The target was a DUF5615 domain-containing protein from the Terrabacteria group, possibly just one domain of it: MRLLLDAHFDPAVARTLRERGHDVMAAVDLGPEVYQASDAELLEFAAAESRALVTRNVRDFVLLHAEWLAQERSHAGIILVHTRTIPQGERGAEIRALERLLRKPPAVDLADSVIWLRP

The starting design was an 88-residue minibinder: VIIFRRPRPKSSSSKKSEKERAKQQLEFLVKLILSFLKLIHGESSEEQVELEKEIRRLFREGAKKSGSSEKDYLEVLRRILDYVLDEQ

Modelled complex:
């Protein structure tokens, strides 16, 4: 499973997961064309790289997914993170939750799927 | 060199396709919201059951008012998301 963290995640989260052998990139490490991209452009980039997009921008990406579903456009997955379960800025909690998912991925890939990250 | 592309059906089936797209969006939203409620509140409670009923009611009302317009339908989805995610 390959992940892209949106620009709201500290790149240290991705770096720690990479040190542990996971394929995780942070948008902030990929230059302004990525971390300044619109939601649609970011999802397009993630899809082209076969990366599930990890985001705290729940509302906008749920709506974007609904638009893509209607347009029959594909992506490699959207992983939603809610502050009530994983507080923003709590890198330890973010790393633990993401690594749990990476170690026990769904039996079916995340293509065209939207899921909540479990704490 | 001519690249053959199969044309997609258009206007004659657009209402049927639009209705099926709306159904897919409904099923996605309902599943997502129910999974969120389970994530936040745990397994079934009376409050969770009432929230589920209210979400389904709002969706039915919004879909009825929006008809088949994708733009208006997405606005209904936005309203329901605001209700669920911004609850205090």
């Amino acid at each position: 499973m390959r992940l892209l963290l949106d620009a709201h995640f500290d790149p240290a989260v991705a770096r720690t997961l990479r040190e542990r052998g996971h394929d995780v990139m942070a948008a902030v490490d990929l230059g302004p064309e990525v971390y300044q991209a619109s939601d649609a452009e970011l999802l397009e980039f993630a899809a082209a790289e076969s990366r599930a997009l990890v985001t705290r921008n729940v509302r906008d990406f749920v709506l974007l997914h609904a638009e893509w579903l209607a347009q029959e456009r594909s992506h490699a997955g959207i992983i939603l993170v809610h502050t009530r379960t994983i507080p923003q800025g709590e890198r330890g909690a973010e790393i633990r939750a993401l690594e749990r998912l990476l170690r026990k991925p769904p039996a079916v890939d995340l293509a065209d799927s939207v899921i909540w990250l479990r704490p | 060199v001519i690249i053959f592309r199969r044309p997609r059906p258009k206007s004659s089936s657009s209402k049927k396709s639009e209705k099926e797209r709306a159904k897919q969006q409904l099923e996605f939203l309902v599943k997502l919201i129910l999974s969120f409620l389970k994530l936040i509140h745990g397994e079934s409670s009376e409050e969770q059951v009432e929230l589920e009923k209210e979400i389904r009611r709002l969706f039915r009302e919004g879909a009825k008012k929006s008809g088949s317009s994708e733009k208006d339908y997405l606005e209904v989805l936005r309203r329901i998301l605001d209700y669920v995610l911004d609850e205090q």

The site on the target included a helical face from Val58 to Ala70, a strand from Ser113 to Trp116, and loops carrying His82, Arg84, Thr85 and Arg118. The binder laid its first and third helices against it. Every structure and every effect on binding here was computed by a predictive model, and none was measured. Each step was compared with the best design so far, the reference, and mutations always refer to the binder.

We began with L32R, I40V, L74Q and D82F. Leu32 had rested on the target's Val62, Leu80 and Trp116, Ile40 on Arg84, and Leu74 on Ala66 and Glu67, while Asp82 formed a salt bridge with Arg59. As a result of these mutations, much predicted affinity was lost. The model could not place the binder reliably. Burying a charge at position 32 and removing the salt bridge were both plausible causes.

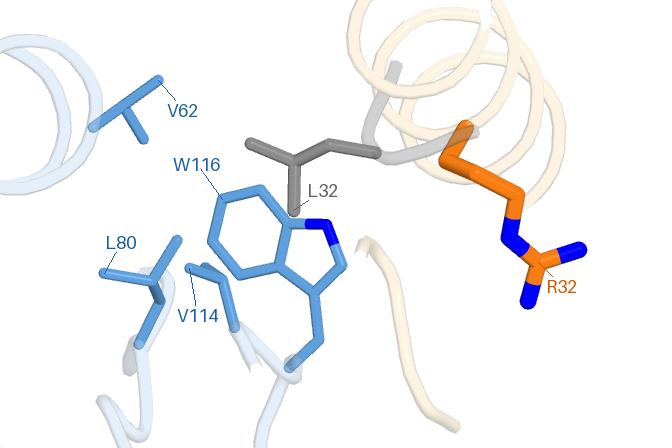
L32R beside the target's Val62, Leu80, Val114 and Trp116, with the old side chain gray, the new one orange and target residues blue. Throughout, dashed lines are the polar contacts of just the one model drawn; the description keeps to bonds found in a majority of the models.

Step two combined L32E, L39T, D82M and D86F. Leu32 sat in its hydrophobic patch, Leu39 touched the target's Thr85, Trp116 and Arg118, and both aspartates paired with Arg59. This variant was predicted to bind far less strongly, again with no trustworthy arrangement. A charge of the opposite sign probably suited position 32 no better, though the lost salt bridges could also have mattered.

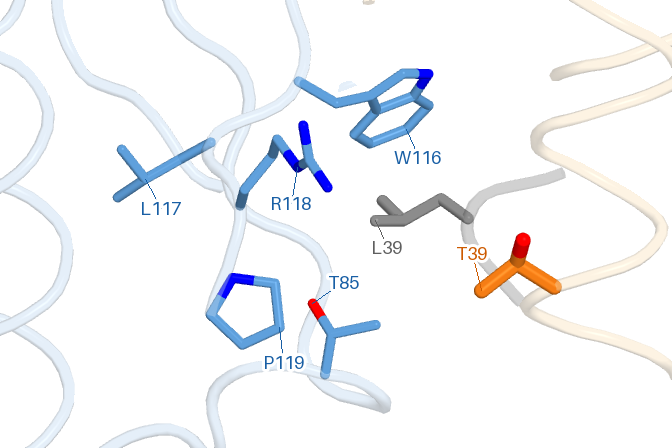
L39T with the target's Thr85, Trp116 and Arg118.

Next came Q25M and I33V. Gln25 had hydrogen-bonded to the backbone of the target's Ala66, and Ile33 had no lasting contact. Here the computed verdict was strongly unfavorable. Met25 still touched Ala66 but could not make that bond, and the binder lost packing against Leu69, Leu80 and Arg118. The pair may have shifted the first helix.

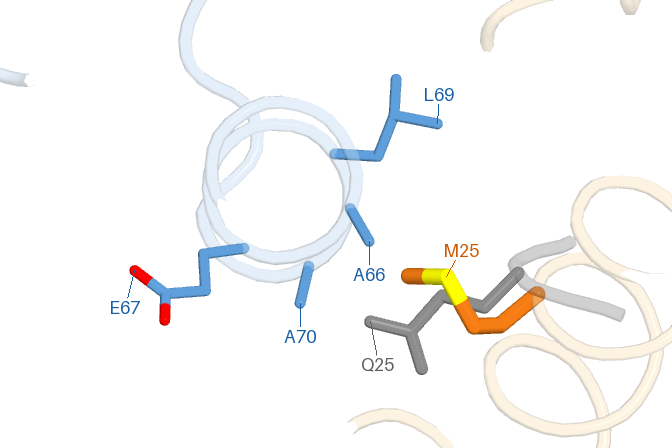
Q25M with the target's Ala66, Glu67, Leu69 and Ala70.

Step four paired F36G with L85F. Phe36 had lain against the target's His82 and Trp116, whereas Leu85 only grazed Val58. In this model, the pair appeared to leave the binder better at binding, and it became the reference. Gly36 hardly reached Trp116, but Phe85 now covered Val58, His82 and Trp116. In effect, an aromatic ring had moved from the first helix to the third. Removing one ring probably made room for the other, although neither mutation was tested alone.

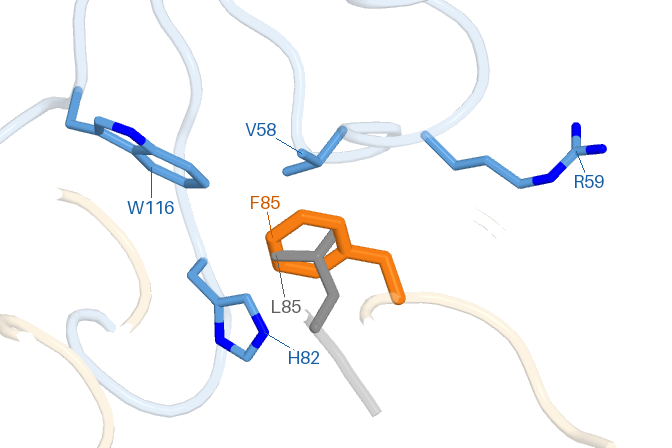
L85F with the target's Val58, Arg59, His82 and Trp116.

On that new reference came L32Q, L39M, E70L and L81A. Leu32 now touched the target's Val114 and Trp116, Leu39 touched Thr85, Glu70 touched Ala70, and Leu81 spanned Arg59, Val62 and Leu63. The predicted verdict was a badly impaired binder. No dependable complex emerged. A polar amide at 32 and a short alanine at 81 would both have weakened the hydrophobic center.

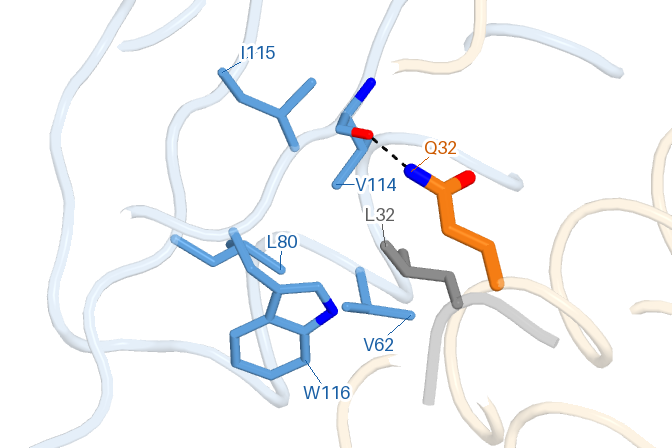
L32Q with the target's Val62, Leu80, Val114 and Trp116.

Step six tried S35G and L39K. Ser35 had brushed the target's Trp116, and Leu39 leaned on Thr85. With these mutations, predicted affinity was lost. Neither new residue held a steady contact, and the binder's Phe85 left the target's His82. Glycine may have loosened the helix, and lysine was perhaps unwelcome near the target's positively charged Arg118.

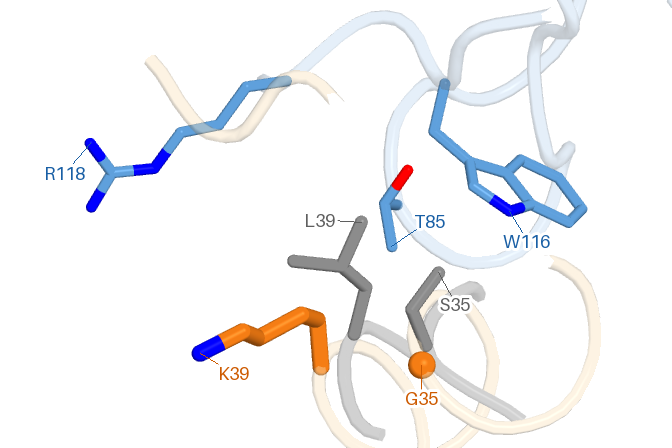
L39K and S35G with the target's Thr85, Trp116 and Arg118.

Then we had L32W and L74H, replacing the leucine on the target's Val114 and Trp116 and the one on Ala66 and Glu67. The variant was expected to bind much less strongly. Yet Trp32 reached Val62, Leu80, Val114, Ile115 and Trp116 and hydrogen-bonded to the Val114 backbone, while His74 kept the old partners. Elsewhere, the binder lost its hold on Pro106 and the bond from Gln25 to Ala66. The large ring may have gained its own contacts by displacing others.

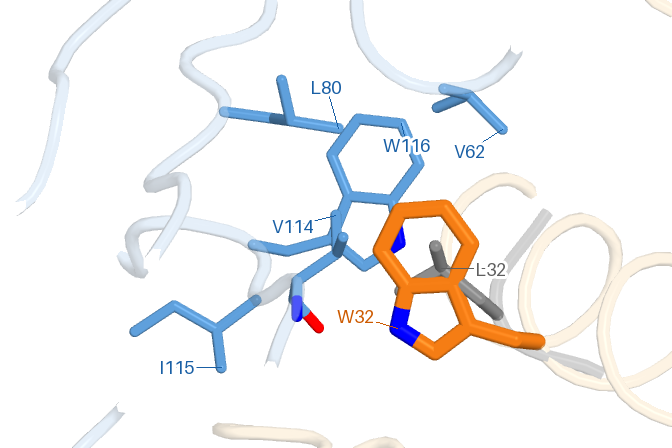
L32W with the target's Val62, Leu80, Val114, Ile115 and Trp116.

Step eight brought L29M and L32I. Leu29 had touched the target's His65 and Ala66, and Leu32 its Val114 and Trp116. For this pair the computed verdict was neutral, so the reference stayed. Met29 added Val62. Ile32 gave up packing on Trp116 but kept Val114, along with the hydrogen bond from its own backbone to Trp116. Preserving size and hydrophobicity was apparently enough.

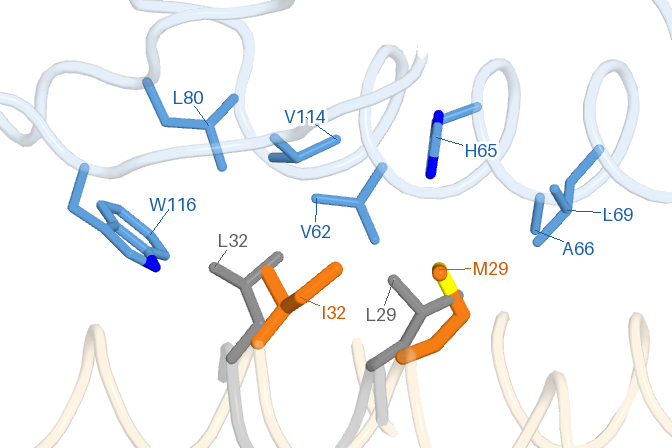
L32I and L29M with the target's Val62, His65, Ala66, Val114 and Trp116.

L77I and F85Y followed. Leu77 had sat on the target's Val62 and Leu63, and Phe85 on Val58, His82 and Trp116. In the model, they left the binder far worse at binding. Ile77 only skimmed Leu63 and Ala66, and Tyr85 lost His82. Isoleucine branches close to the backbone and may have fitted the helix poorly, but tyrosine's added hydroxyl was also a suspect.

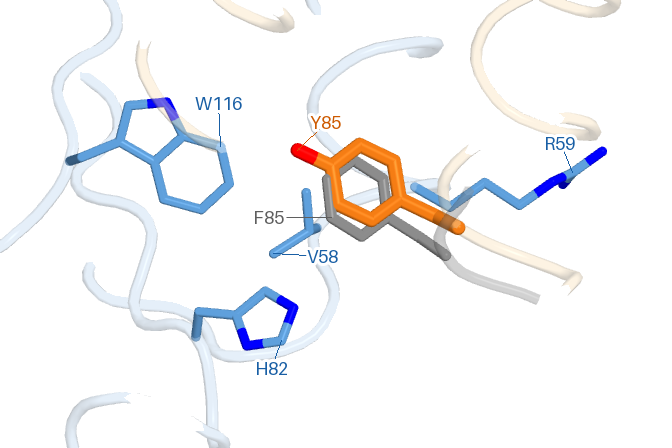
F85Y with the target's Val58, Arg59, His82 and Trp116.

Step ten combined R5K with L77I. Arg5, in the binder's N-terminal segment, had hydrogen-bonded to the backbone of the target's Asp109, and Leu77 lay on Val62 and Leu63. The prediction was a severely impaired binder. Lys5 made a salt bridge with Asp109 and a hydrogen bond to the Ala111 backbone, but Ile77 again scarcely reached Leu63. Since both variants carrying L77I fared badly, lost packing there looked the likelier cause.

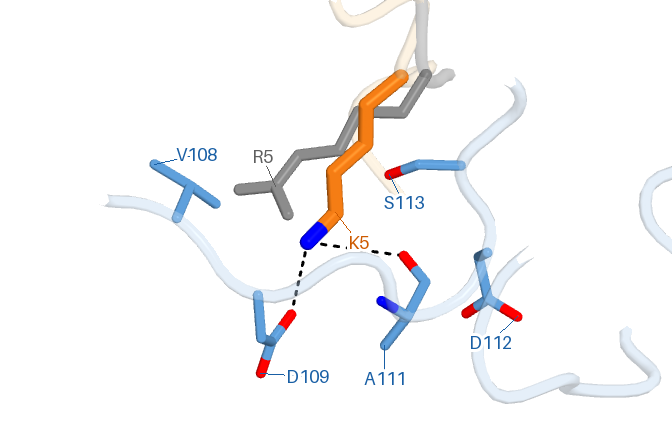
R5K with the target's Val108, Asp109, Ala111, Asp112 and Ser113.

Next were R6Y and L32A. Arg6 had touched the target's Leu69 and bonded to its backbone, while Leu32 lay on Val114 and Trp116. As a result of this pair, modelled affinity fell. Tyr6 kept the packing without the bond, and Ala32 kept only its backbone bond to Trp116. Alanine was probably too small to fill the space leucine left.

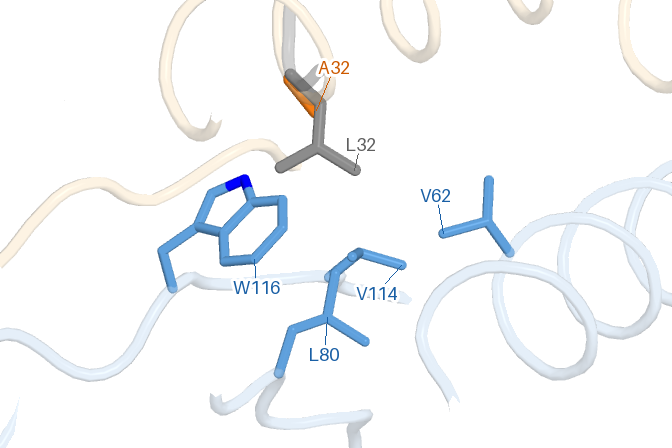
L32A with the target's Val62, Leu80, Val114 and Trp116.

Step twelve put R5K with H41Y. Arg5 had its bond to the target's Asp109, and His41 just grazed Arg84. This variant was predicted to bind more strongly, and it became the reference. Lys5 held no steady contact, but Tyr41 settled against Arg84, and neighboring Ile40 gained Thr85 and Trp116. Aromatic rings pack well against arginine, so tyrosine was the likelier contributor. The result also strengthened the case against L77I in step ten.

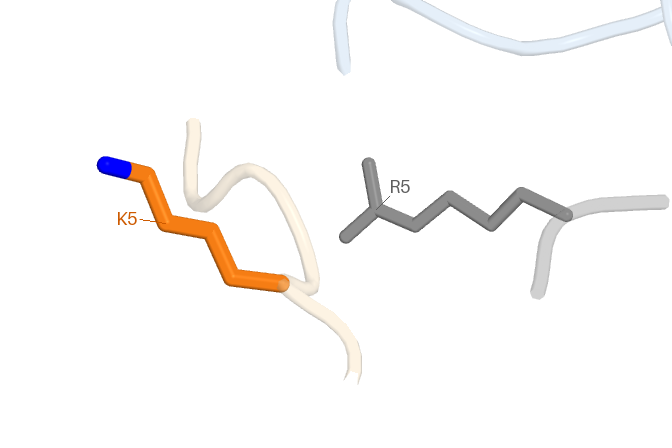
R5K, with the old binder overlaid on the new pose and no target residue near enough to draw.

Then came E70K, R78D, L81R and F85E. Glu70 had touched the target's Ala70, and Arg78 lay on Leu63, near the like charge of Arg59. Leu81 covered Arg59, Val62 and Leu63, and Phe85 covered Val58, His82 and Trp116. The computed verdict on this set was heavily unfavorable, and the binder's position became uncertain. Any benefit from an acid near Arg59 was probably swamped by putting charges at two hydrophobic anchors.

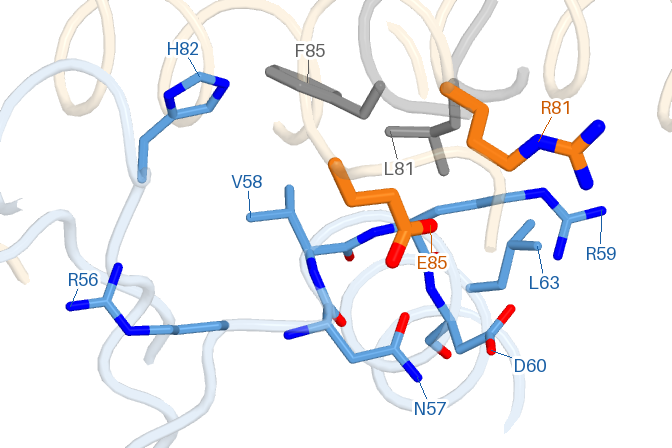
F85E and L81R, overlaid on the earlier design's pose, with the target's Val58, Arg59, Leu63 and His82.

Step fourteen made R6M, Q25M, F28Y and Y73M. Arg6 had rested on the target's Leu69 and Gln25 bonded to the Ala66 backbone, while Phe28 and Tyr73 had no regular partners. In this model, the set left the binder better at binding, and it became the reference. Met6 kept Leu69, Met25 packed on Leu69 and Ala70, and Tyr28 touched Leu69 and His65, hydrogen-bonding to the latter. Met73 stayed uninvolved. The cluster around Leu69 plausibly explained the gain, though no single mutation could be credited. Q25M had been part of a large predicted loss in step three, so its value may have depended on its neighbors.

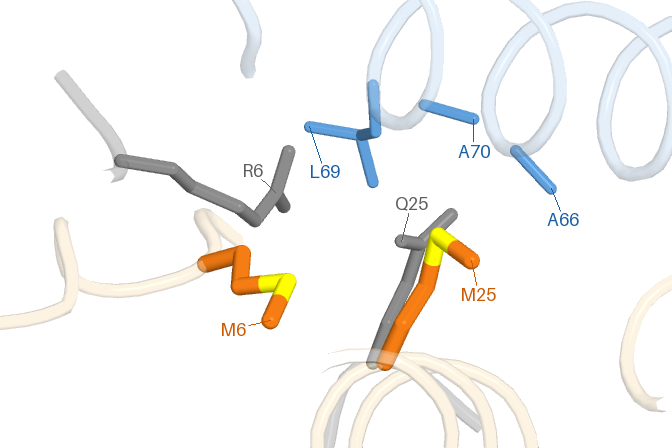
Q25M and R6M with the target's Ala66, Leu69 and Ala70.

After that came I3V and I33V. Ile3 had touched the target's Pro106 and Ile115, and Ile33 nothing consistently. The predicted verdict was an equivalent binder, and neither mutation was kept. Val3 added Val108 and Leu110, and Val33 brushed Val62, so touching more residues did not guarantee a gain. With I33V tolerated here, the contacts left step three's large loss only partly explained.

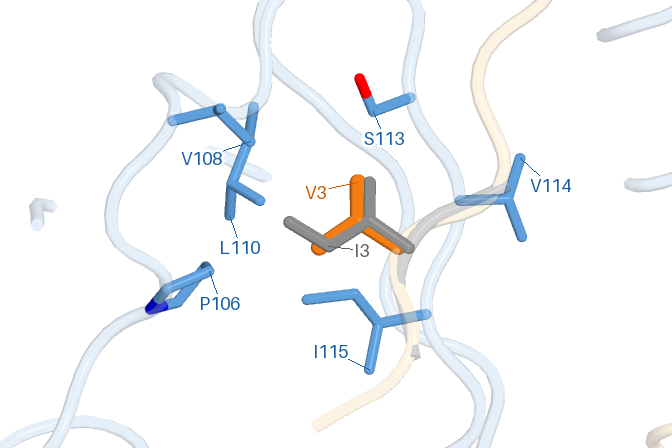
I3V with the target's Pro106, Val108, Leu110 and Ile115.

Step sixteen tried S11R in a loop and R79E in the third helix, where neither old residue steadily touched the target. Predicted affinity was neither gained nor lost, and the reference stood. The new side chains found no partners either, which presumably explained why their charges mattered so little.

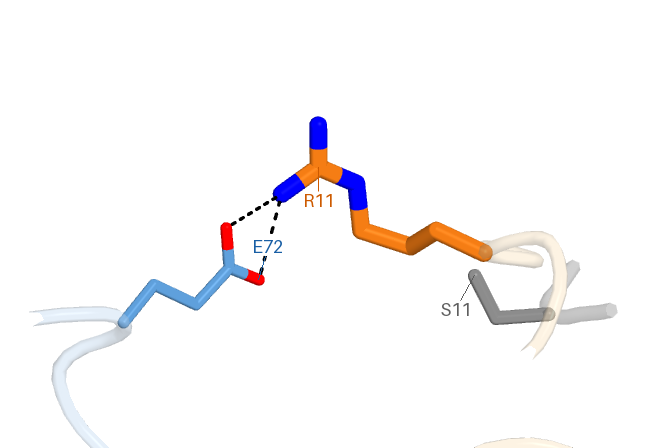
S11R with the target's Glu72.

Step seventeen paired I2K with S44D, both in loops. Ile2 had lightly touched the target's Val114 and Ile115, and Ser44 had no stable contact. The variant was expected to bind about as strongly, so it was not adopted. Lys2 made the same light contacts and Asp44 stayed free, suggesting that both positions were peripheral.

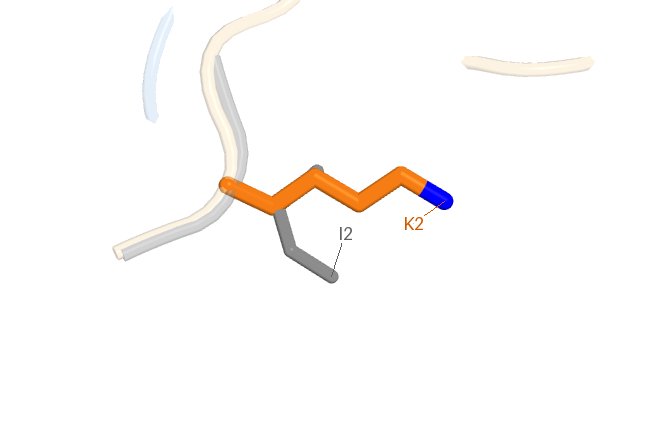
I2K, with no target residue close enough to be shown.

The best design overall was therefore the one from step fourteen, carrying R5K, R6M, Q25M, F28Y, F36G, H41Y, Y73M and L85F. It was predicted to bind far better than the start, with a confidently modelled interface.

Its sequence was: VIIFKMPRPKSSSSKKSEKERAKQMLEYLVKLILSGLKLIYGESSEEQVELEKEIRRLFREGAKKSGSSEKDMLEVLRRILDYVFDEQ

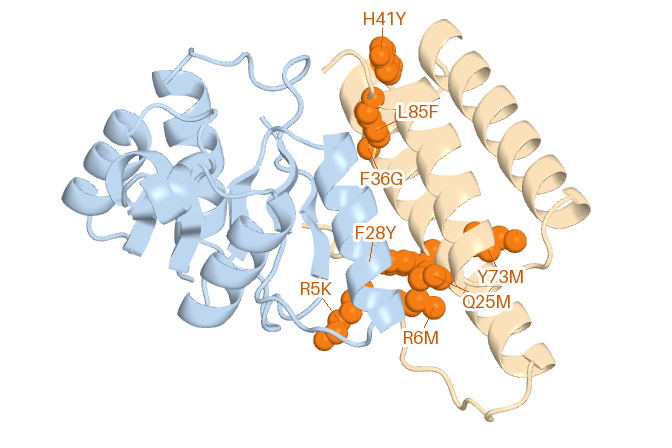
The final complex, with the target pale blue, the binder pale orange and side chains that differ from the start as orange spheres.

So what did this target want? The predictions favored a hydrophobic center of well-fitted side chains. That meant leucine or isoleucine at binder position 32, against the target's Val114 and Trp116, and leucines at 77 and 81 over its Val62 and Leu63. It also meant phenylalanine at 85, paired with glycine at 36, to cover the target's Val58, His82 and Trp116.

Around that center, they favored the binder's Met6, Met25 and Tyr28 together on the target's Leu69, with the tyrosine bonding to His65. At the other end of the first helix, Leu39, Ile40 and Tyr41 met the target's Arg118, Thr85 and Arg84. The best design also kept Asp82 paired with the target's Arg59, and a backbone hydrogen bond from Phe4 to the target's Val114.

The choices to avoid were charged, polar, very small or very large residues at 32, isoleucine at 77, charges at 81 and 85, and probably lysine at 39. Because mutations always came in groups, these preferences remained inferences about predicted binding.